The target is a bacterial beta/gamma crystallin 'Greek key' domain-containing protein.

Target sequence: MLARLALPLLFIAAPAFAQEPMSGAEFEAYATGRTLTYAAEGGVFGTEQYLPGRRVIWAFTDDICKEGSWYEDRDMICFAYEDPSAPQCWKFWREGDGLKAQFEGDPAGTELSEVAQSDEPLRCPGPDVGV

Starting binder: MSEVEKDVEEFKELIKEFLEESPIIQNTKTKAKFYLMLFVVRVLIREGKDDKVSEVRKLIFEFEKTEHKNKKEALDFIDKIFDALFKIVRER

The two are predicted to dock like this:
Amino acid sequence: MLARLALPLLFIAAPAFAQEPMSGAEFEAYATGRTLTYAAEGGVFGTEQYLPGRRVIWAFTDDICKEGSWYEDRDMICFAYEDPSAPQCWKFWREGDGLKAQFEGDPAGTELSEVAQSDEPLRCPGPDVGV
Amino acid sequence: MSEVEKDVEEFKELIKEFLEESPIIQNTKTKAKFYLMLFVVRVLIREGKDDKVSEVRKLIFEFEKTEHKNKKEALDFIDKIFDALFKIVRER
Repeated sequence: MLARLALPLLFIAAPAFAQEPMSGAEFEAYATGRTLTYAAEGGVFGTEQYLPGRRVIWAFTDDICKEGSWYEDRDMICFAYEDPSAPQCWKFWREGDGLKAQFEGDPAGTELSEVAQSDEPLRCPGPDVGV
Repeated sequence: MSEVEKDVEEFKELIKEFLEESPIIQNTKTKAKFYLMLFVVRVLIREGKDDKVSEVRKLIFEFEKTEHKNKKEALDFIDKIFDALFKIVRER
């Protein structure tokens, strides 16, 4: 039995698919200087601080922080953390006052949505934050 | 096999294929972690098992931290993660 009820997404998704993903310049202008929290359906996924110079600090919920950088590749924003040969590429869109993101090649098609923002640095959990 | 079990089995095959196609496993562990985290969080919350997310998440973090000797060891670790996930989704 498919639980298609309570989908607040009417088939308005088609207009959202017509919208172009954010460019690197648009993304940089929005994100730099902010710390953004992202959620998947039903739960907070992680938080990322965006620093000048296209640098980032990311943490999954309950995980240690990882430092990285990002760059634009075609219509994607690609993040390289500890391994620059395996970047993690996302398409981003503006949605309301925040961002929506899709991970490149995600077989489940999961979207992340920005659910909080702050001008304060990311608080890295625990003693594993590499002092 | 239930619909959620089909989704889990399909994703397991895709993540193993991703890792098998990678020339150097150390280069793809963090990307595999992102795929695993997206899937596991979504599936367990959808199934009303959000209290079990931390259990599987710990295994995913261990996978990334483990220095796998070869692709077989990495794929065996993936089997371990999915065995735990299957156990959770099969338990009503």

All structures and binding effects here are computed, not measured.

## Round 1: Positions 38 and 64

What does Leu38Glu + Glu64Tyr do to the starting binder?

Result: Predicted binding is weaker. Leu38, on the binder's second helix, rests against target Phe45 and Phe103, where a charged glutamate would probably be costly to bury. Glu64, on the third helix, has a salt bridge to target Lys66 that tyrosine cannot keep. The variant has no reliable placement on the target, and either substitution could be responsible.

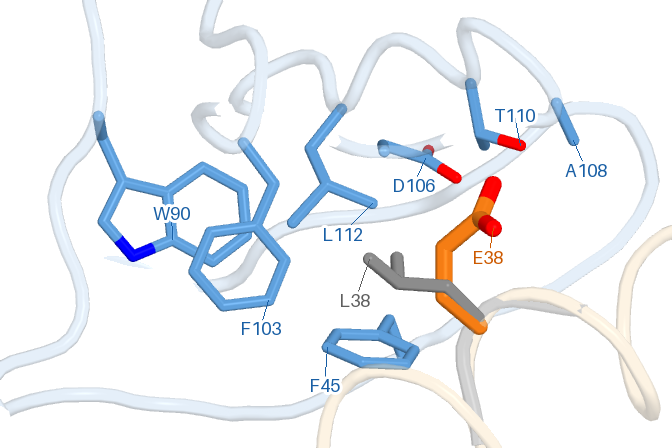
Leu38Glu laid onto the earlier design's pose, with the old side chain gray, the new one orange and target residues, including Phe45, Trp90 and Phe103, blue. Dashes in these pictures mark polar contacts in a single prediction; the description keeps to bonds found in a majority of the models.

## Round 2: Two lysines

How does the binder fare with Lys31His + Lys33Asn?

Result: The calculation disfavors the pair. In the starting binder, Lys31 hydrogen-bonds to the backbone of target Pro87 and touches Gln88, while Lys33 lies against target Phe60 and pairs with Asp63. Shorter, largely neutral side chains may give up these interactions, though the new complex is too uncertain to tell.

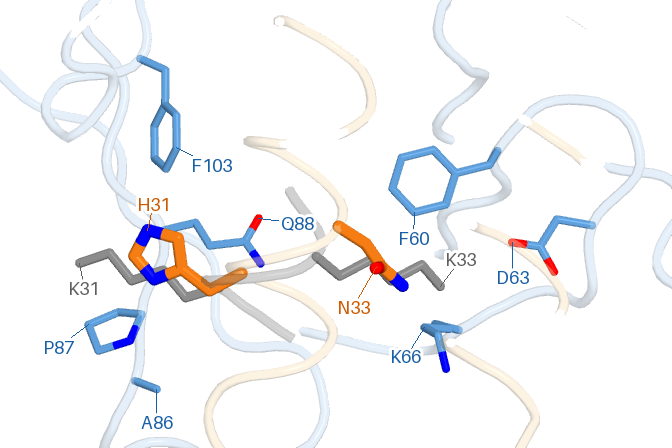
Lys31His + Lys33Asn near target Phe60, Asp63, Pro87 and Gln88.

## Round 3: Positions 38 and 45

What happens with the larger side chains of Leu38Trp + Ile45Arg?

Result: Predicted affinity is lower. Tryptophan may be too bulky for leucine's place beside target Phe45 and Phe103, and arginine brings a charge to where Ile45 meets target Gly42. Without a dependable bound structure, both explanations remain guesses.

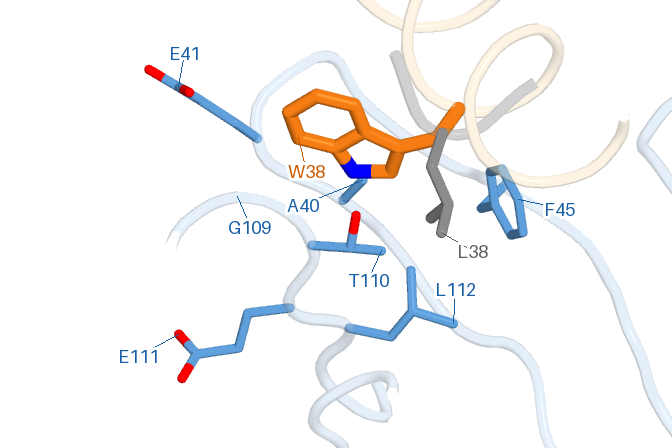
Leu38Trp with target Ala40, Phe45, Thr110 and Leu112.

## Round 4: Positions 30 and 34

Does Thr30Ile + Phe34Ala help or hurt?

Result: This variant comes out behind in the prediction. Binder Thr30 only grazes target Gln88, but Phe34 sits in an aromatic pocket formed by target Phe45, Trp58, Phe60, Tyr81, Trp90 and Phe103. Alanine would leave much of that space empty. That is a plausible cause, although the substitutions come together and the variant's position is unresolved.

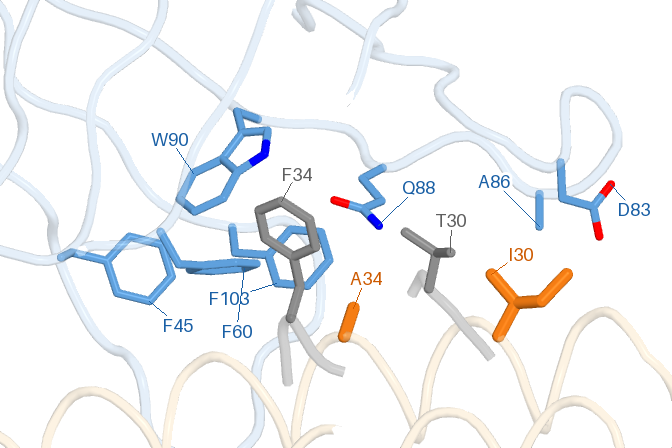
Thr30Ile + Phe34Ala among target Phe45, Phe60, Gln88, Trp90 and Phe103.

## Round 5: Positions 14 and 64

What is the effect of Leu14Tyr + Glu64Lys?

Result: The change is computed to be unfavorable. Binder Leu14, on the first helix, has no lasting target contact at this stage. Reversing the charge at 64 could relieve repulsion from target Asp63, but it also sacrifices the salt bridge to target Lys66. The model cannot place this variant with confidence, so the cause stays open.

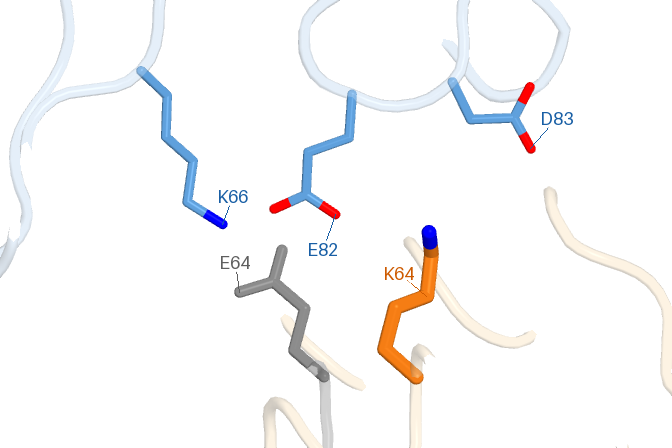
Glu64Lys near target Lys66, Glu82 and Asp83.

## Round 6: A hydroxyl at 34

What does Phe34Tyr do on its own?

Result: Predicted binding is much stronger, and this variant becomes the working design. Tyrosine keeps the ring's contacts with target Phe60, Gln88, Trp90 and Phe103, while those with Phe45, Trp58 and Tyr81 drop away. Elsewhere, binder Phe11 reaches target Ala108, Thr30 settles against target Gln88, and Asn27 shifts from target Asp83 to Ala86. Binder Lys33 loses its salt bridge.

The gain belongs to one added hydroxyl. It may suit a pocket that has polar Gln88 among its rings, and it seems to reseat the binder a little, but the contacts alone do not explain so large an effect.

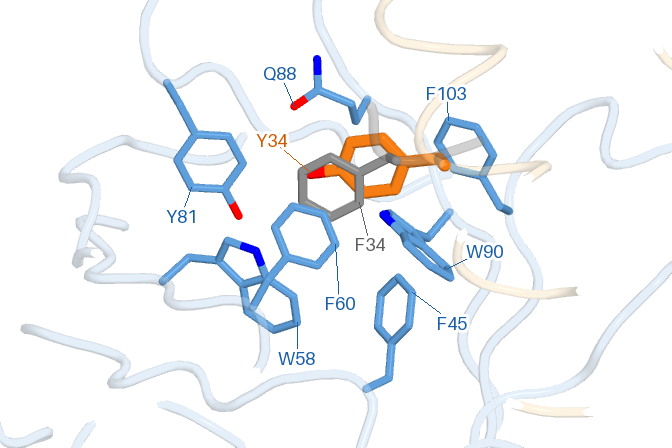
Phe34Tyr with target Phe45, Trp58, Phe60, Tyr81, Gln88, Trp90 and Phe103.

## Round 7: Neighboring tyrosines

How does the new working design respond to Tyr34Leu + Tyr35Ile?

Result: Predicted affinity is far lower. Leu34 still touches target Phe60, Gln88 and Phe103 but misses Trp90. Binder Tyr35 lies across target Phe103 and the loop from Gly105 to Pro107, and isoleucine there loses Gly105. Both replacements are hydrophobic, which suggests that ring shape or the hydroxyl matters at one or both positions.

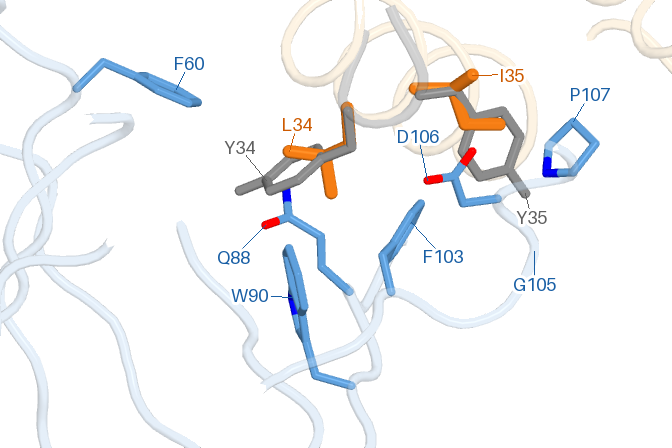
Tyr34Leu + Tyr35Ile beside target Phe60, Trp90, Phe103 and Gly105 to Pro107.

## Round 8: Position 54

What follows from Ser54Lys, on the third helix?

Result: Predicted binding is about the same, and the substitution is not kept. Serine only brushes target Asp62, whereas lysine rests against it. Meanwhile, binder Arg57 loses its salt bridge to that aspartate and Lys33 leaves target Phe60, so gains and losses may cancel.

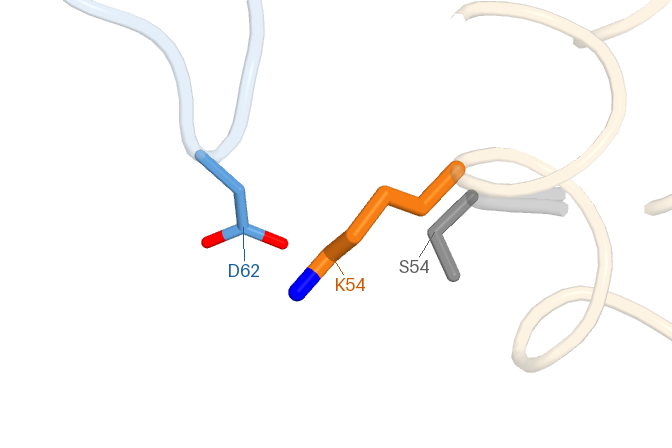
Ser54Lys next to target Asp62.

## Round 9: Positions 37 and 39

Where does Met37Phe + Phe39His rank?

Result: It comes out far behind in the prediction, with no trustworthy bound arrangement. Binder Met37 leans on target Phe45, and a rigid ring may fit there less easily than flexible methionine. Phe39 hardly reaches target Ala108 and Thr110, so histidine might instead disturb the binder's own packing.

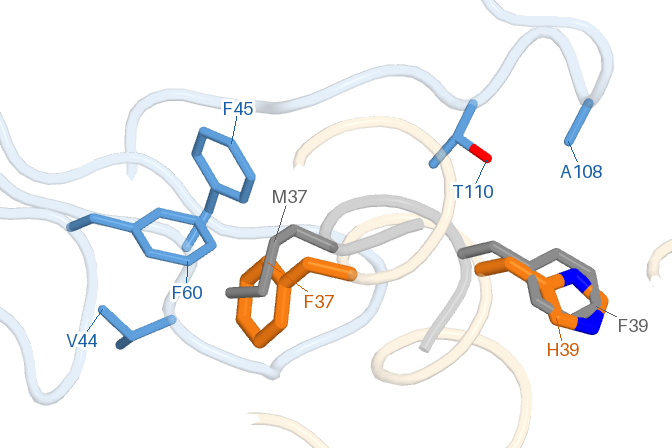
Met37Phe + Phe39His with target Phe45, Phe60, Ala108 and Thr110.

## Round 10: Positions 31 and 57

What comes of Lys31Val + Arg57Asn?

Result: The pair is strongly disfavored by the calculation. In the working design, Lys31 lies against target Phe103, and Arg57 both hydrogen-bonds to the backbone of target Thr61 and pairs with Asp62. The variant's own contacts are uncertain, but shorter, neutral residues probably lack the reach and charge for these roles.

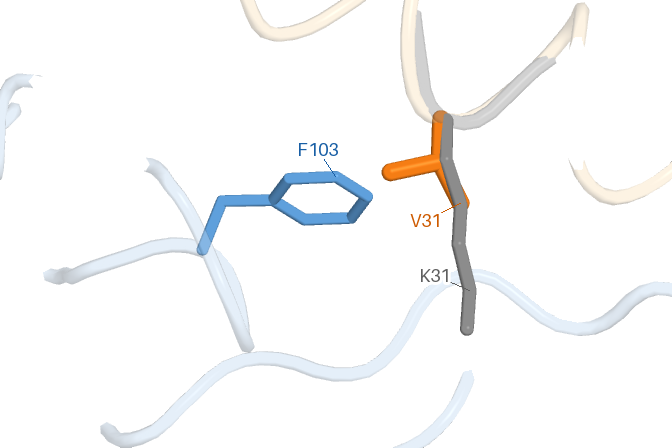
Lys31Val laid onto the earlier design's pose, beside target Phe103.

## Round 11: Positions 35 and 57

How does Tyr35Arg + Arg57Lys compare with the working design?

Result: Predicted binding is weaker. Arg35 keeps target Phe103, Gly105 and Asp106 and adds a hydrogen bond to the Gly105 backbone, but it loses Pro107. Lys57 retains the bond to target Thr61 without the salt bridge to Asp62. The new hydrogen bond apparently does not make up for these losses.

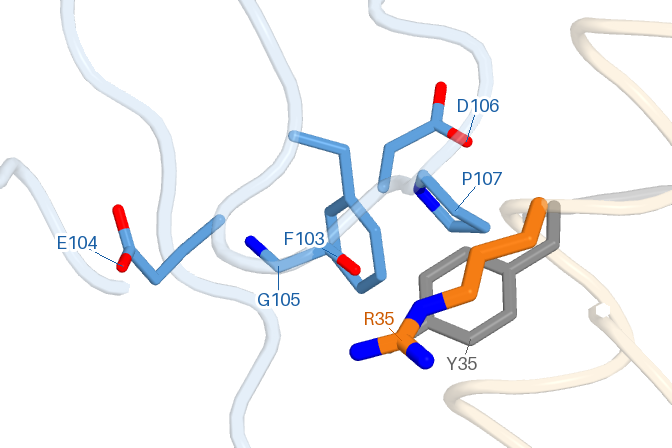
Tyr35Arg along target residues Phe103 to Pro107.

## Round 12: Positions 42 and 54

What happens with Arg42Lys + Ser54Lys?

Result: Predicted affinity is higher, and both substitutions join the working design. Like arginine, Lys42 touches target Glu41 and hydrogen-bonds to Thr110, while Lys54 again meets target Asp62. Binder Tyr34 gains a hydrogen bond to target Gln88, Val41 reaches target Ala40, and Arg57 trades its salt bridge with target Asp62 for a bond to that residue's backbone.

Because Ser54Lys alone makes little difference, the benefit probably comes from Arg42Lys or from the combination. The slimmer lysine at 42 may let the helix settle more comfortably.

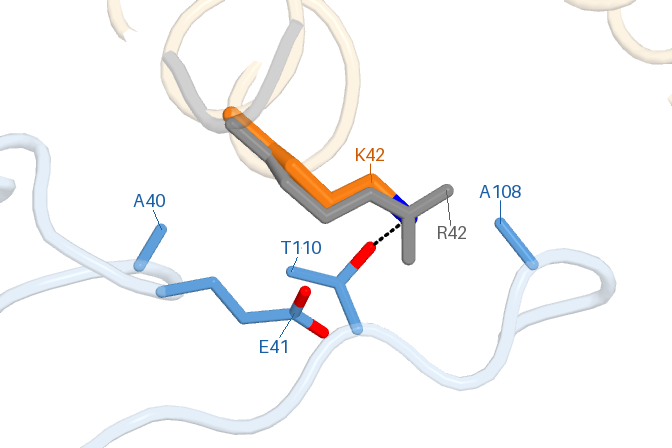
Arg42Lys with target Ala40, Glu41, Ala108 and Thr110.

## Round 13: Positions 14 and 35

Which way does Leu14Thr + Tyr35Leu move the prediction?

Result: The change is computed to be highly unfavorable. Binder Leu14 now touches target Pro107, and threonine does too. Tyr35 in the working design also hydrogen-bonds to the backbone of target Glu104 and Gly105. Leucine loses both bonds, along with the packing against Gly105 and Pro107, making position 35 the likelier cause. The hydrogen bonds from binder Tyr34 and Lys42 disappear as well.

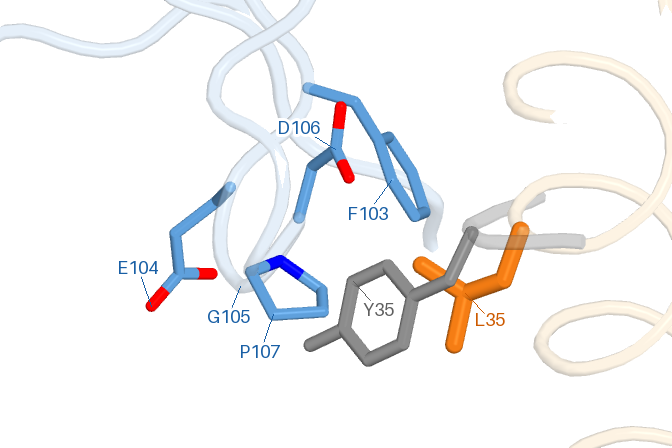
Tyr35Leu beside target Phe103, Glu104, Gly105, Asp106 and Pro107.

## Round 14: Positions 35 and 42

What about Tyr35Phe + Lys42Tyr?

Result: Predicted binding is much weaker. Phe35 covers the same target residues as tyrosine but, lacking the hydroxyl, makes no bonds to the Glu104 and Gly105 backbone. Tyr42 stays against target Glu41 and loses Thr110, hydrogen bond included. These polar contacts seem to matter, though their shares of the loss cannot be separated.

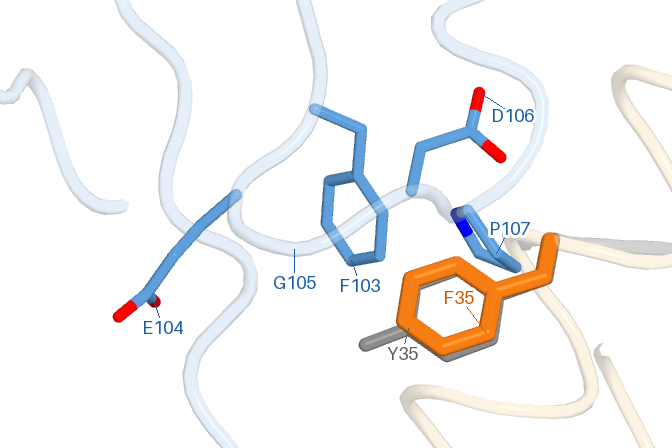
Tyr35Phe alongside target Phe103 to Pro107.

## Round 15: Positions 33 and 34

How does Lys33Trp + Tyr34Thr perform?

Result: The calculation disfavors it by a wide margin. Trp33 removes a positive charge near target Lys66 and contacts Phe60. Thr34 still hydrogen-bonds to target Gln88 and touches Trp90 and Phe103, but it misses Phe45 and Phe60, both of which Tyr34 now reaches. The hydrogen bond is probably no substitute for a ring that fills the pocket.

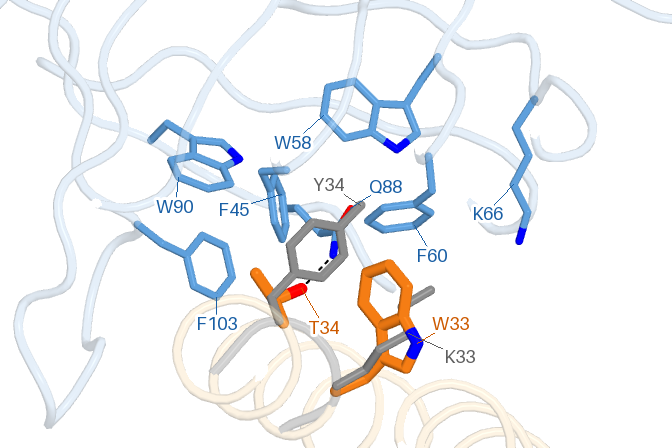
Lys33Trp + Tyr34Thr among target Phe45, Phe60, Lys66, Gln88, Trp90 and Phe103.

## Round 16: Positions 7 and 45

What does Asp7Glu + Ile45His do?

Result: The pair comes out ahead in the prediction and is kept. His45 preserves isoleucine's packing against target Gly42 and Gly43 and adds a hydrogen bond to the Gly42 backbone, although binder Tyr34 loses its bond to target Gln88. Glycines leave the backbone accessible, which may suit a polar ring. Neither residue at binder position 7 makes steady target contact, so His45 is the likelier contributor, but it is not tested alone.

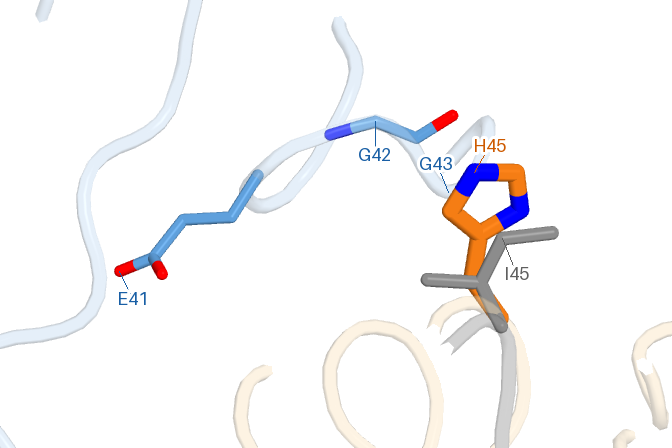
Ile45His with target Glu41, Gly42 and Gly43.

## What this target wants

The best design overall carries Asp7Glu + Phe34Tyr + Arg42Lys + Ile45His + Ser54Lys, and its predicted binding is much stronger than the starting binder's.

Final binder: MSEVEKEVEEFKELIKEFLEESPIIQNTKTKAKYYLMLFVVKVLHREGKDDKVKEVRKLIFEFEKTEHKNKKEALDFIDKIFDALFKIVRER

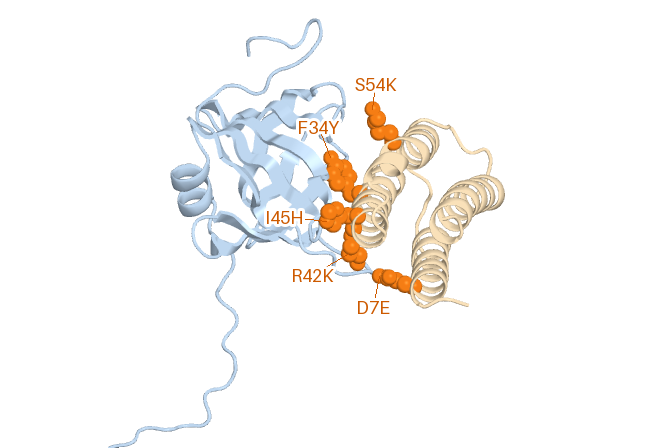
The whole final complex, with the target pale blue, the binder pale orange and side chains that differ from the start as orange spheres.

The predictions favor an interface carried by the binder's second helix and centered on neighboring tyrosines. Tyr34 occupies the pocket of target Phe45, Phe60, Gln88, Trp90 and Phe103, and its advantage over phenylalanine is the only gain traced to a single substitution. Tyr35 covers target Phe103 and the following loop while hydrogen-bonding to its backbone. Beside them, binder Met37, Leu38 and Val41 supply moderately sized hydrophobic side chains around target Phe45.

Toward the edges, the favored design uses hydrogen-bonding side chains: Lys42 for target Thr110, His45 for the backbone of target Gly42, and Arg57 for the backbone of target Thr61. Binder Lys31 adds packing against target Phe103, as does Phe61 against target Phe60.

The evidence on what to avoid comes from paired substitutions, so it is less certain for any one position. The calculation disfavors variants that remove the ring at 34, replace the tyrosine at 35, put charge or bulk at 38, place an aromatic ring at 37 or 42, or shorten the basic residues at 31 and 57.